Researcher: The target is an antitoxin Xre/MbcA/ParS-like toxin-binding domain-containing protein from Lysobacter.

Target sequence: MGSLTPSFQLHDVQSGDARFSSGALTLDTLRAVRNLKFAPEDLQRVLATDRDTVQRVLHHEQEVRPDSDMGAHALRLVRLNRALGDVFGAQHRVQEWLSTWHPELDGRPGDLIHTAVGLQRVLAHIESHAKDFAW

Starting nanobody, numbered sequentially along the chain: QVKLEESGGGLVQAGGSLRLSCAASGSMSSEIIIGWFRQAPGKEREFVADIAWEDGSTYYADSVKGRFTIYRDNYKNTVYLQMNSLKPEDTAVYYCNAVRFPFTQLYWGQGTQVTVSS

Modelled complex:
């Protein structure tokens, strides 16, 4: 019955019109953490926040607000997780890509995404390829 | 530049079997993974199965484990998907897909229709 959660293109997190409640962004952030296997210290660096805040987010004791600096970083992480899923279609392919040295990135994406700067570099790279999947 | 050509789709009754073929031509490398995705009307494309060219490692979607088998021909650049115990839910267009690492080069076939009637 009909709740086709819309295709990722229709309602992806990068839409300019999409409203993200703090609850929705938090859940998507936690999903990305799980899928991309972030340790808490890696998440601290990517969200540009302190250790206590990361622990509260991981334990569902604090939400990630879309209109905050942490929220902007979290949105990029969520976009990365979505873009990788769109490009590869399977988690084992995503993991293989993350662990492989990429000359154009001068590194392994899985190493690069654990900093805010590296995550942005990888996100930009993969989003340029995601557009090649338009059917 | 890899070209993929699917064949083997068709109409089959539930419980039946089909074998899909994906012939790859062009530049091949040891870092290529070839497999199958499917898309039913009104649904998102979903992963079915793939095989790594170098070591033969395979992955399957949970929905097809035990029913589908992917394998390659050691003498050809061809990957096969043996589909057994087919169900109406398996009805979809099946696309062969290849990905070459590390360059994130993706190649798609044109698709072949599989229809499973009850």
């Amino acid at each position: 019955m009909g709740s086709l959660t819309p295709s990722f293109q229709l309602h992806d997190v990068q839409s300019g019109d999409a409203r993200f409640s703090s609850g929705a962004l938090t859940l998507d952030t936690l999903r990305a953490v799980r899928n991309l296997k972030f340790a808490p210290e890696d998440l601290q660096r990517v969200l540009a926040t302190d250790r206590d805040t990361v622990q509260r987010v991981l334990h569902h004791e604090q939400e990630v607000r879309p209109d905050s600096d942490m929220g902007a970083h979290a949105l990029r992480l969520v976009r990365l997780n979505r873009a990788l899923g769109d490009v590869f279609g399977a988690q084992h392919r995503v993991q293989e890509w993350l662990s492989t040295w990429h000359p154009e990135l001068d590194g392994r994406p899985g190493d690069l995404i654990h900093t805010a700067v590296g995550l942005q570099r990888v996100l930009a790279h993969i989003e340029s390829h995601a557009k090649d999947f338009a059917w | 530049q890899v070209k993929l050509e699917e064949s083997g789709g068709g109409l089959v009754q539930a419980g039946g079997s089909l074998r899909l073929s994906c012939a790859a031509s062009g530049s091949m490398s040891s870092e290529i993974i070839i497999g199958w995705f499917r898309q039913a009307p009104g649904k998102e494309r979903e992963f079915v199965a793939d095989i790594a060219w170098e070591d033969g490692s395979t992955y399957y979607a949970d929905s097809v484990k035990g029913r589908f088998t992917i394998y390659r021909d050691n003498y050809k650049n061809t990957v096969y998907l043996q589909m057994n115990s087919l169900k109406p839910e398996d009805t979809a267009v099946y696309y062969c897909n290849a990905v070459r690492f590390p360059f994130t080069q993706l190649y798609w076939g044109q698709g072949t229709q599989v229809t499973v009637s009850s």

Modeller: Every structure and every effect on binding here is a computed prediction rather than a measurement.

Researcher: The first mutant has phenylalanine in place of Thr104, a CDR3 residue that hydrogen-bonds to the target's Trp97. What happens?

Modeller: Predicted affinity decreases. The ring lies against the target's Trp97, Thr100, His102 and Phe133, but the hydrogen bond is gone, and the binder's Val99, Pro102 and Leu106 each lose a contact. The extra bulk probably pushes the loop out of place.

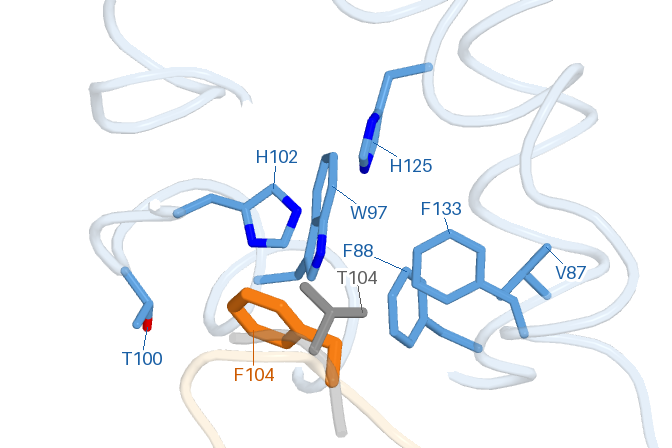
Phenylalanine (new side chain, orange) replaces Thr104 (old, gray) near the target's Trp97, Thr100, His102 and Phe133 (blue). Here and below, any dashes link polar atoms that lie close in one sampled model; some don't hold up in repeat predictions, and the text doesn't count them.

Researcher: Asp50 in CDR2 hydrogen-bonds to the target's His92 and forms a salt bridge with its Arg93. What about glutamate there?

Modeller: That is predicted to diminish binding sharply, and no reliable bound structure emerges. The charge is unchanged, so the extra methylene presumably carries the carboxylate past the spot where it can meet both partners.

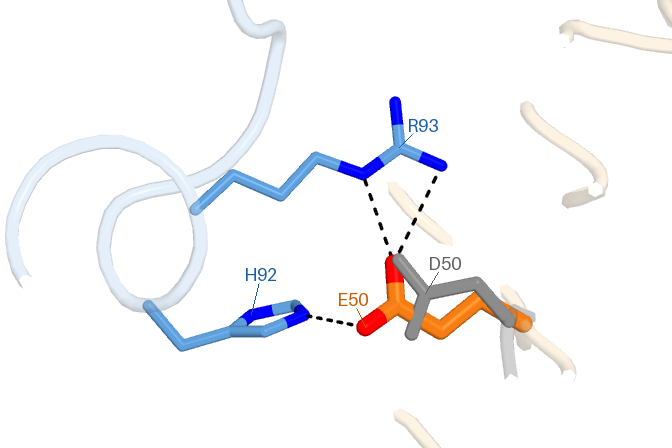
Glutamate in place of Asp50, with the target's His92 and Arg93.

Researcher: And arginine in place of Ala52, a CDR2 residue with no consistent target contact?

Modeller: Predicted affinity increases, and this mutant becomes the parent sequence. Arg52 forms a salt bridge with the target's Glu96, while the binder's Thr104 gains a hydrogen bond to the target's His102. A long, positive side chain apparently reaches an acid that alanine cannot.

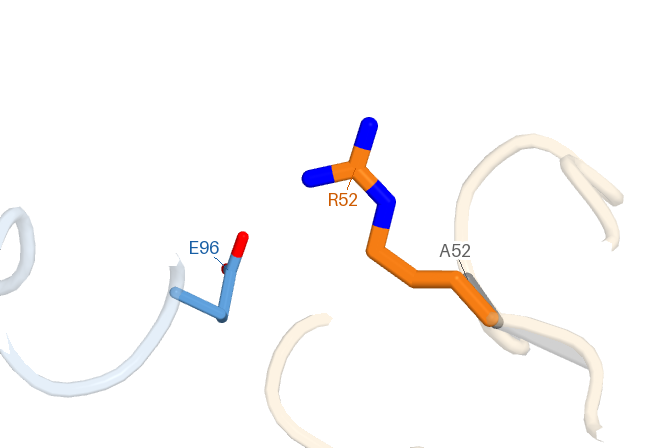
Arginine in place of Ala52, with the target's Glu96.

Researcher: Thr104 now hydrogen-bonds to both Trp97 and His102 of the target. How does tyrosine fare in its place?

Modeller: It is predicted to be deleterious. Tyrosine touches both residues but hydrogen-bonds to neither, and the binder's Pro102 loses its backbone hydrogen bond to the target's His102 and its contact with Pro103. Again, a ring seems to crowd the loop.

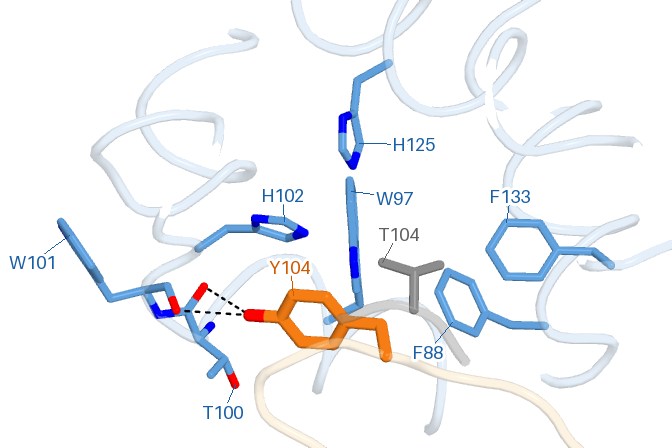
Tyrosine in place of Thr104, with target residues including Trp97 and His102.

Researcher: What about tyrosine in place of Asn97, which hydrogen-bonds from the base of CDR3 to the target's Arg93?

Modeller: The substitution is predicted to be harmful. Tyrosine only grazes the target's Phe88, and the nanobody shifts. Its Phe37 and Val99 lose touch with the target's Arg93, while its Arg52 comes close to that like charge. The ring probably disrupts the snug arrangement around Arg93.

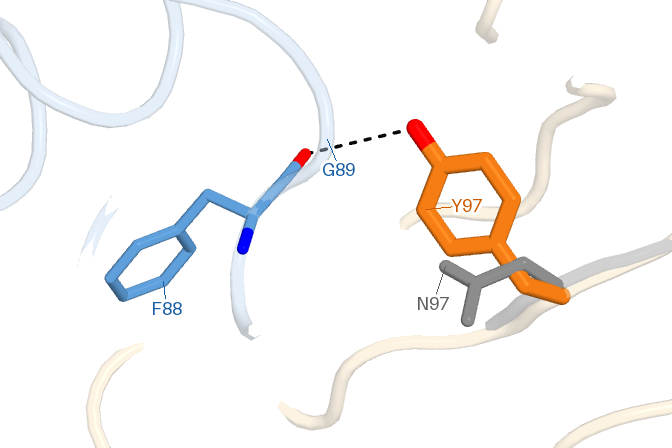
Tyrosine in place of Asn97 near the target's Phe88 and Gly89, with the old binder laid onto the new pose.

Researcher: Ile33 in CDR1 just brushes the target's Arg93 and Glu96. What does tyrosine do there?

Modeller: It is predicted to boost binding, so it joins Arg52 in the parent sequence. Tyr33 rests against the target's His92 and Glu96 and hydrogen-bonds to the latter. Filling that space with a ring and a hydroxyl seems to outweigh two losses in CDR3: Pro102's contact with the target's Pro103, and Thr104's hydrogen bond to its His102.

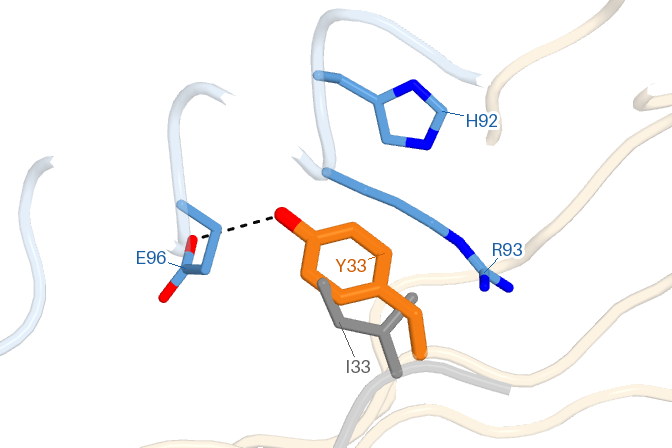
Tyrosine in place of Ile33, with the target's His92, Arg93 and Glu96.

Researcher: On this parent sequence, Asn97 still hydrogen-bonds to the target's Arg93. How does tyrosine in place of Asn97 fare now?

Modeller: Predicted affinity decreases steeply, and no binding mode is convincing. With Tyr33 also nearby, there may be even less room to accommodate the ring.

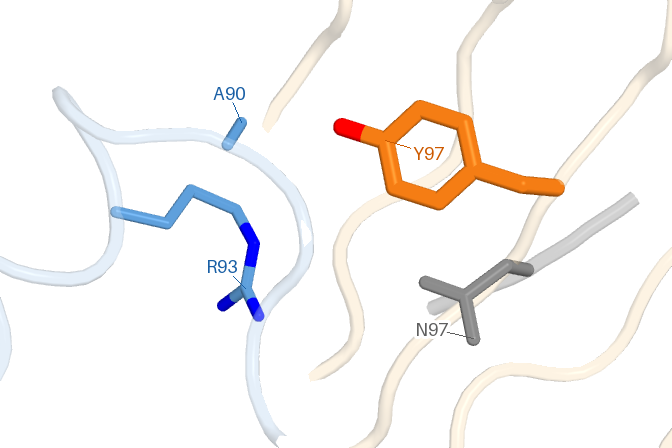
Tyrosine in place of Asn97, with the target's Ala90 and Arg93.

Researcher: The next mutant has tyrosine in place of both Asp50, the partner of the target's His92 and Arg93, and Leu106, a CDR3 residue resting on its Phe133.

Modeller: Together they are predicted to be very harmful. The nanobody docks differently, with Tyr50 on the target's Trp101 and Pro103, and Tyr106 on its Glu96, Trp97 and Thr100. Losing the aspartate's salt bridge is a plausible cause, but the two effects cannot be separated.

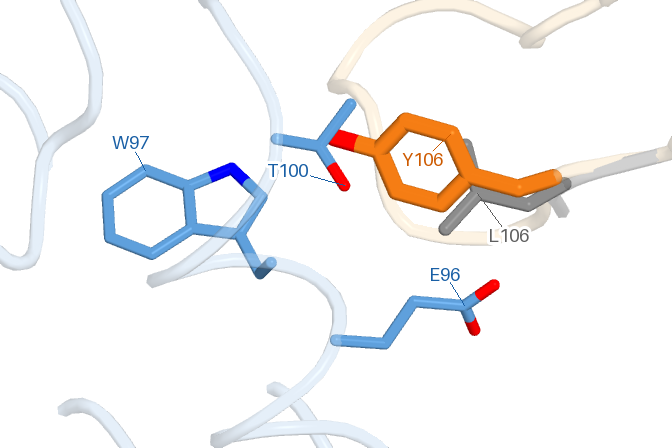
Tyrosine in place of Leu106 near the target's Glu96, Trp97 and Thr100, with the old binder laid onto the new pose.

Researcher: Phe101 in CDR3 sits against the target's Phe88, Glu96 and Trp97. What if it becomes tyrosine?

Modeller: That is predicted to be neutral, and the parent sequence keeps phenylalanine. Tyrosine retains those contacts and adds a hydrogen bond to the backbone of the target's Arg93. The new bond may only repay the cost of taking the hydroxyl out of water.

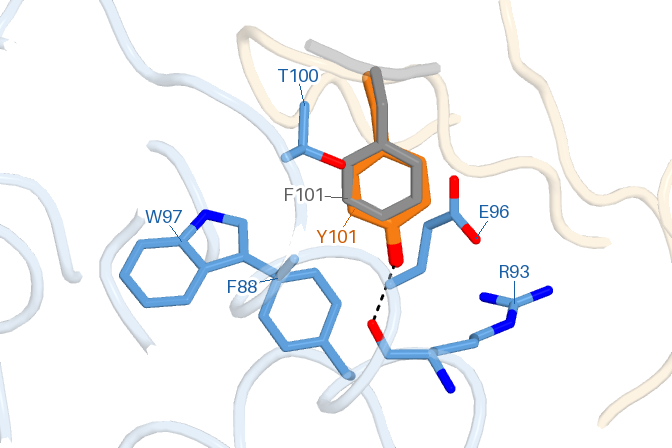
Tyrosine in place of Phe101, with the target's Phe88, Arg93, Glu96 and Trp97.

Researcher: Consider glutamine in place of Asn97 with methionine in place of Pro102. The asparagine hydrogen-bonds to the target's Arg93; the proline, in CDR3, touches its Thr100 and makes a backbone hydrogen bond to its His102.

Modeller: The pair is predicted to be harmless but offers no gain, and is not kept. Gln97 preserves the bond to Arg93, and Met102 touches the target's Pro103. The binder's Phe101 takes over the backbone bond to His102, so the loop appears to rearrange into an equivalent fit.

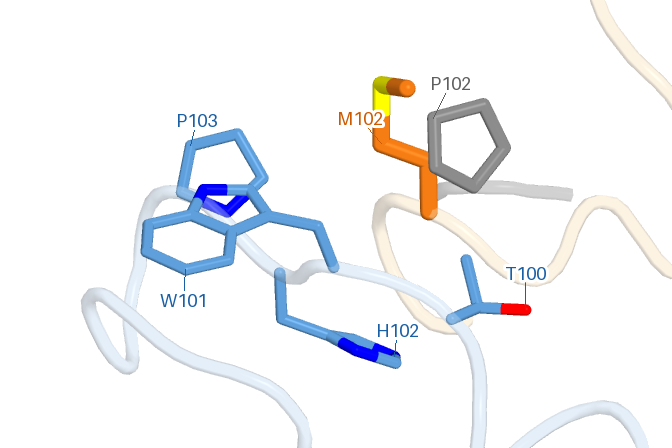
Methionine in place of Pro102, with the target's Thr100, Trp101, His102 and Pro103.

Researcher: Gly35, at the end of CDR1, makes only glancing contact with the target's Arg93. What about arginine there?

Modeller: A large decrease in affinity is predicted, with no dependable pose. A long side chain probably has no room here, and it would also bring a positive charge toward Arg93.

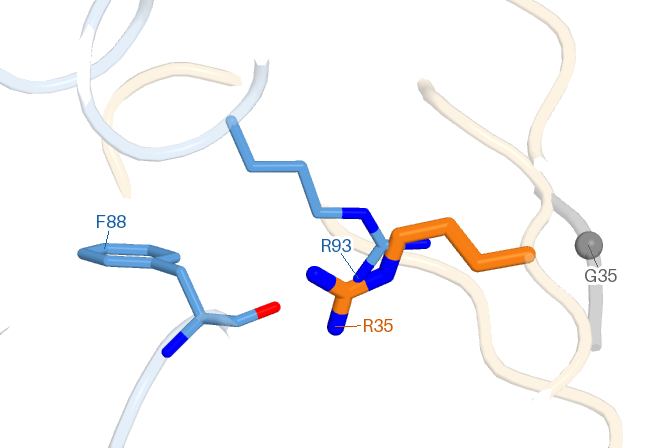
Arginine in place of Gly35 near the target's Phe88 and Arg93, with the mutant laid onto the earlier design's pose.

Researcher: Now take arginine in place of Tyr59, which lies on the target's His92 from CDR2, plus tyrosine in place of Thr104, which touches the target's Phe88 and hydrogen-bonds to its Trp97.

Modeller: This combination is predicted to diminish binding greatly. Arg59 still touches His92, and Tyr104 reaches the target's Phe88, Trp97, Ile126, His129 and Phe133 and hydrogen-bonds to its His125. Those contacts do not explain the drop. Tyr104 alone was unfavorable in an earlier parent sequence, but Arg59 may contribute too.

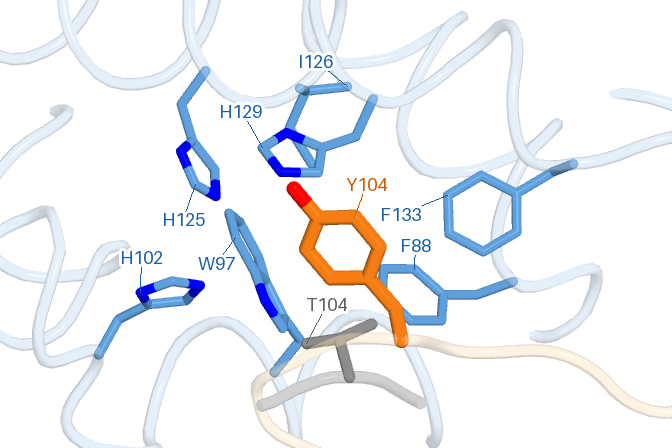
Tyrosine in place of Thr104, with target residues including Phe88, Trp97, His125 and Phe133.

Researcher: What does asparagine do in place of Asp50, which pairs with the target's His92 and Arg93?

Modeller: It is predicted to be strongly deleterious, leaving no trustworthy complex. Asparagine has nearly the same shape but cannot form a salt bridge. Taken with the glutamate result, this suggests the site needs both the negative charge and the short reach.

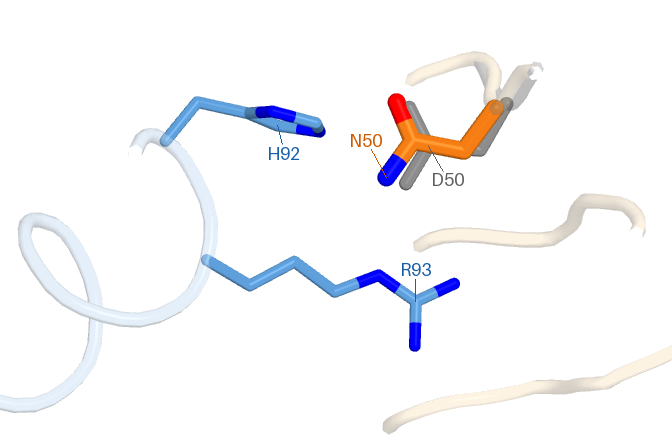
Asparagine in place of Asp50 near the target's His92 and Arg93, with the mutant laid onto the earlier design's pose.

Researcher: And serine in place of Thr104, with its contact to the target's Phe88 and hydrogen bond to Trp97?

Modeller: Predicted affinity is essentially unchanged, and threonine stays. Serine merely skims the target's Phe133, so the hydrogen bond looks dispensable. The trouble with rings here is more likely their size.

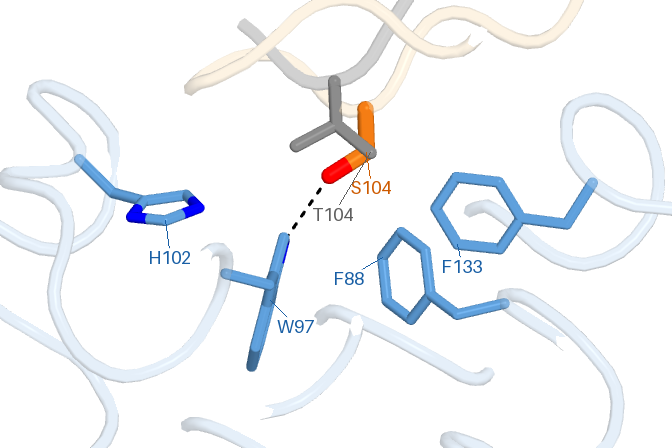
Serine in place of Thr104, with the target's Phe88, Trp97, His102 and Phe133.

Researcher: How about serine in place of Gly35, that marginal neighbor of the target's Arg93?

Modeller: Serine is predicted to be highly harmful, and no credible pose is found. Since it is small and neutral, charge repulsion cannot account for both results at this position. The nanobody may need glycine's lack of a side chain, either for space or for its own local structure.

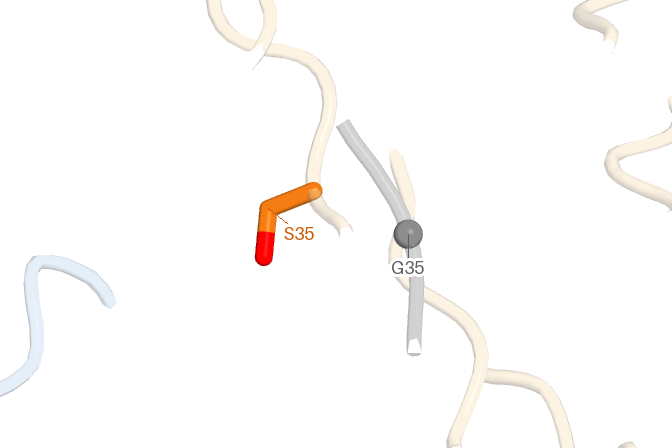
Serine in place of Gly35, with no target residue close enough to be drawn.

Researcher: Another mutant has leucine in place of Val99 and threonine in place of Arg100, both in CDR3. The valine touches the target's Phe88 and Arg93, while the arginine has no lasting target contact.

Modeller: The pair is predicted to be helpful, and both enter the parent sequence. Leu99 keeps valine's partners, and the binder's Thr100 makes no steady contact either. The binder's Ile32 now meets the target's Glu96, Tyr33 meets its Arg93, and Phe101 trades the target's Phe88 for its Thr100. The loops may settle more closely, though neither substitution can be credited alone.

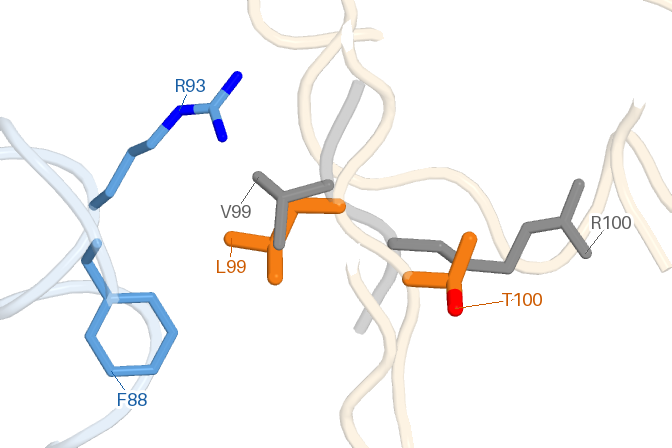
Leucine in place of Val99 and threonine in place of Arg100, with the target's Phe88 and Arg93.

Researcher: Phe101 now lies against the target's Glu96, Trp97, Thr100 and His102. What about lysine in its place?

Modeller: Predicted affinity decreases. Lysine finds no stable partner, even with Glu96 nearby, and the pose shifts. Tyr33 loses its hydrogen bond to the target's Glu96, and Pro102 loses its backbone bond to His102. Since tyrosine was tolerated, an aromatic ring here probably anchors the loop.

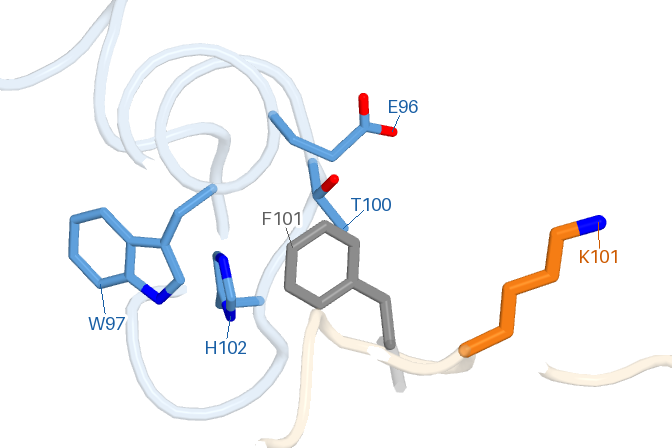
Lysine in place of Phe101, with the target's Glu96, Trp97, Thr100 and His102.

Researcher: Which design is best overall?

Modeller: The one carrying Tyr33, Arg52, Leu99 and Thr100. Its predicted affinity is far above that of the starting nanobody, and its interface is modelled with confidence.

Final sequence: QVKLEESGGGLVQAGGSLRLSCAASGSMSSEIYIGWFRQAPGKEREFVADIRWEDGSTYYADSVKGRFTIYRDNYKNTVYLQMNSLKPEDTAVYYCNALTFPFTQLYWGQGTQVTVSS

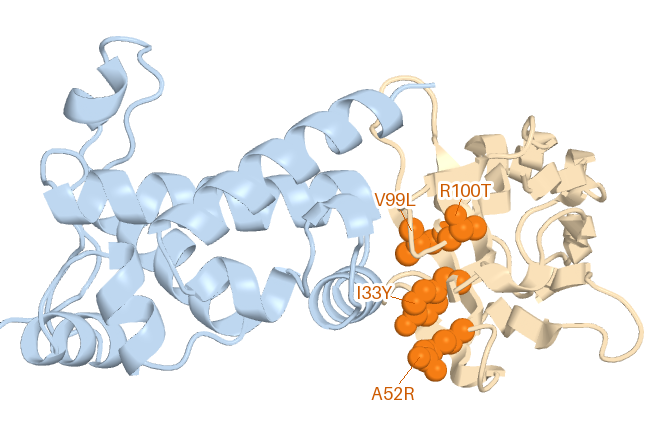
The final complex, with the target pale blue, the binder pale orange and side chains that differ from the start as orange spheres.

Researcher: So what does this target want from a binder?

Modeller: The predictions favor a close fit to the target's helix bearing His92, Arg93, Glu96 and Trp97. His92 and Arg93 are best met by a short acid, the binder's Asp50, with an amide at binder position 97 also bonding to Arg93 and glycine kept at 35. The target's Glu96 suits a long positive side chain at binder position 52 and a hydrogen-bonding ring at 33.

In CDR3, they favor an aromatic residue at 101 against the target's Trp97, a small one at 104, and leucine at 99 together with threonine at 100. The binder's Leu106 covers the target's Val87 and Phe133. Framework residues add contacts whose importance is untested: Phe37 and Phe47 around the target's Gly89 to Arg93, and Arg45, Tyr95 and Trp108 on its Trp135.

In the binder, the predictions argue against lengthening or neutralizing Asp50, adding a side chain at 35, placing rings at 97 or 104, and putting lysine at 101.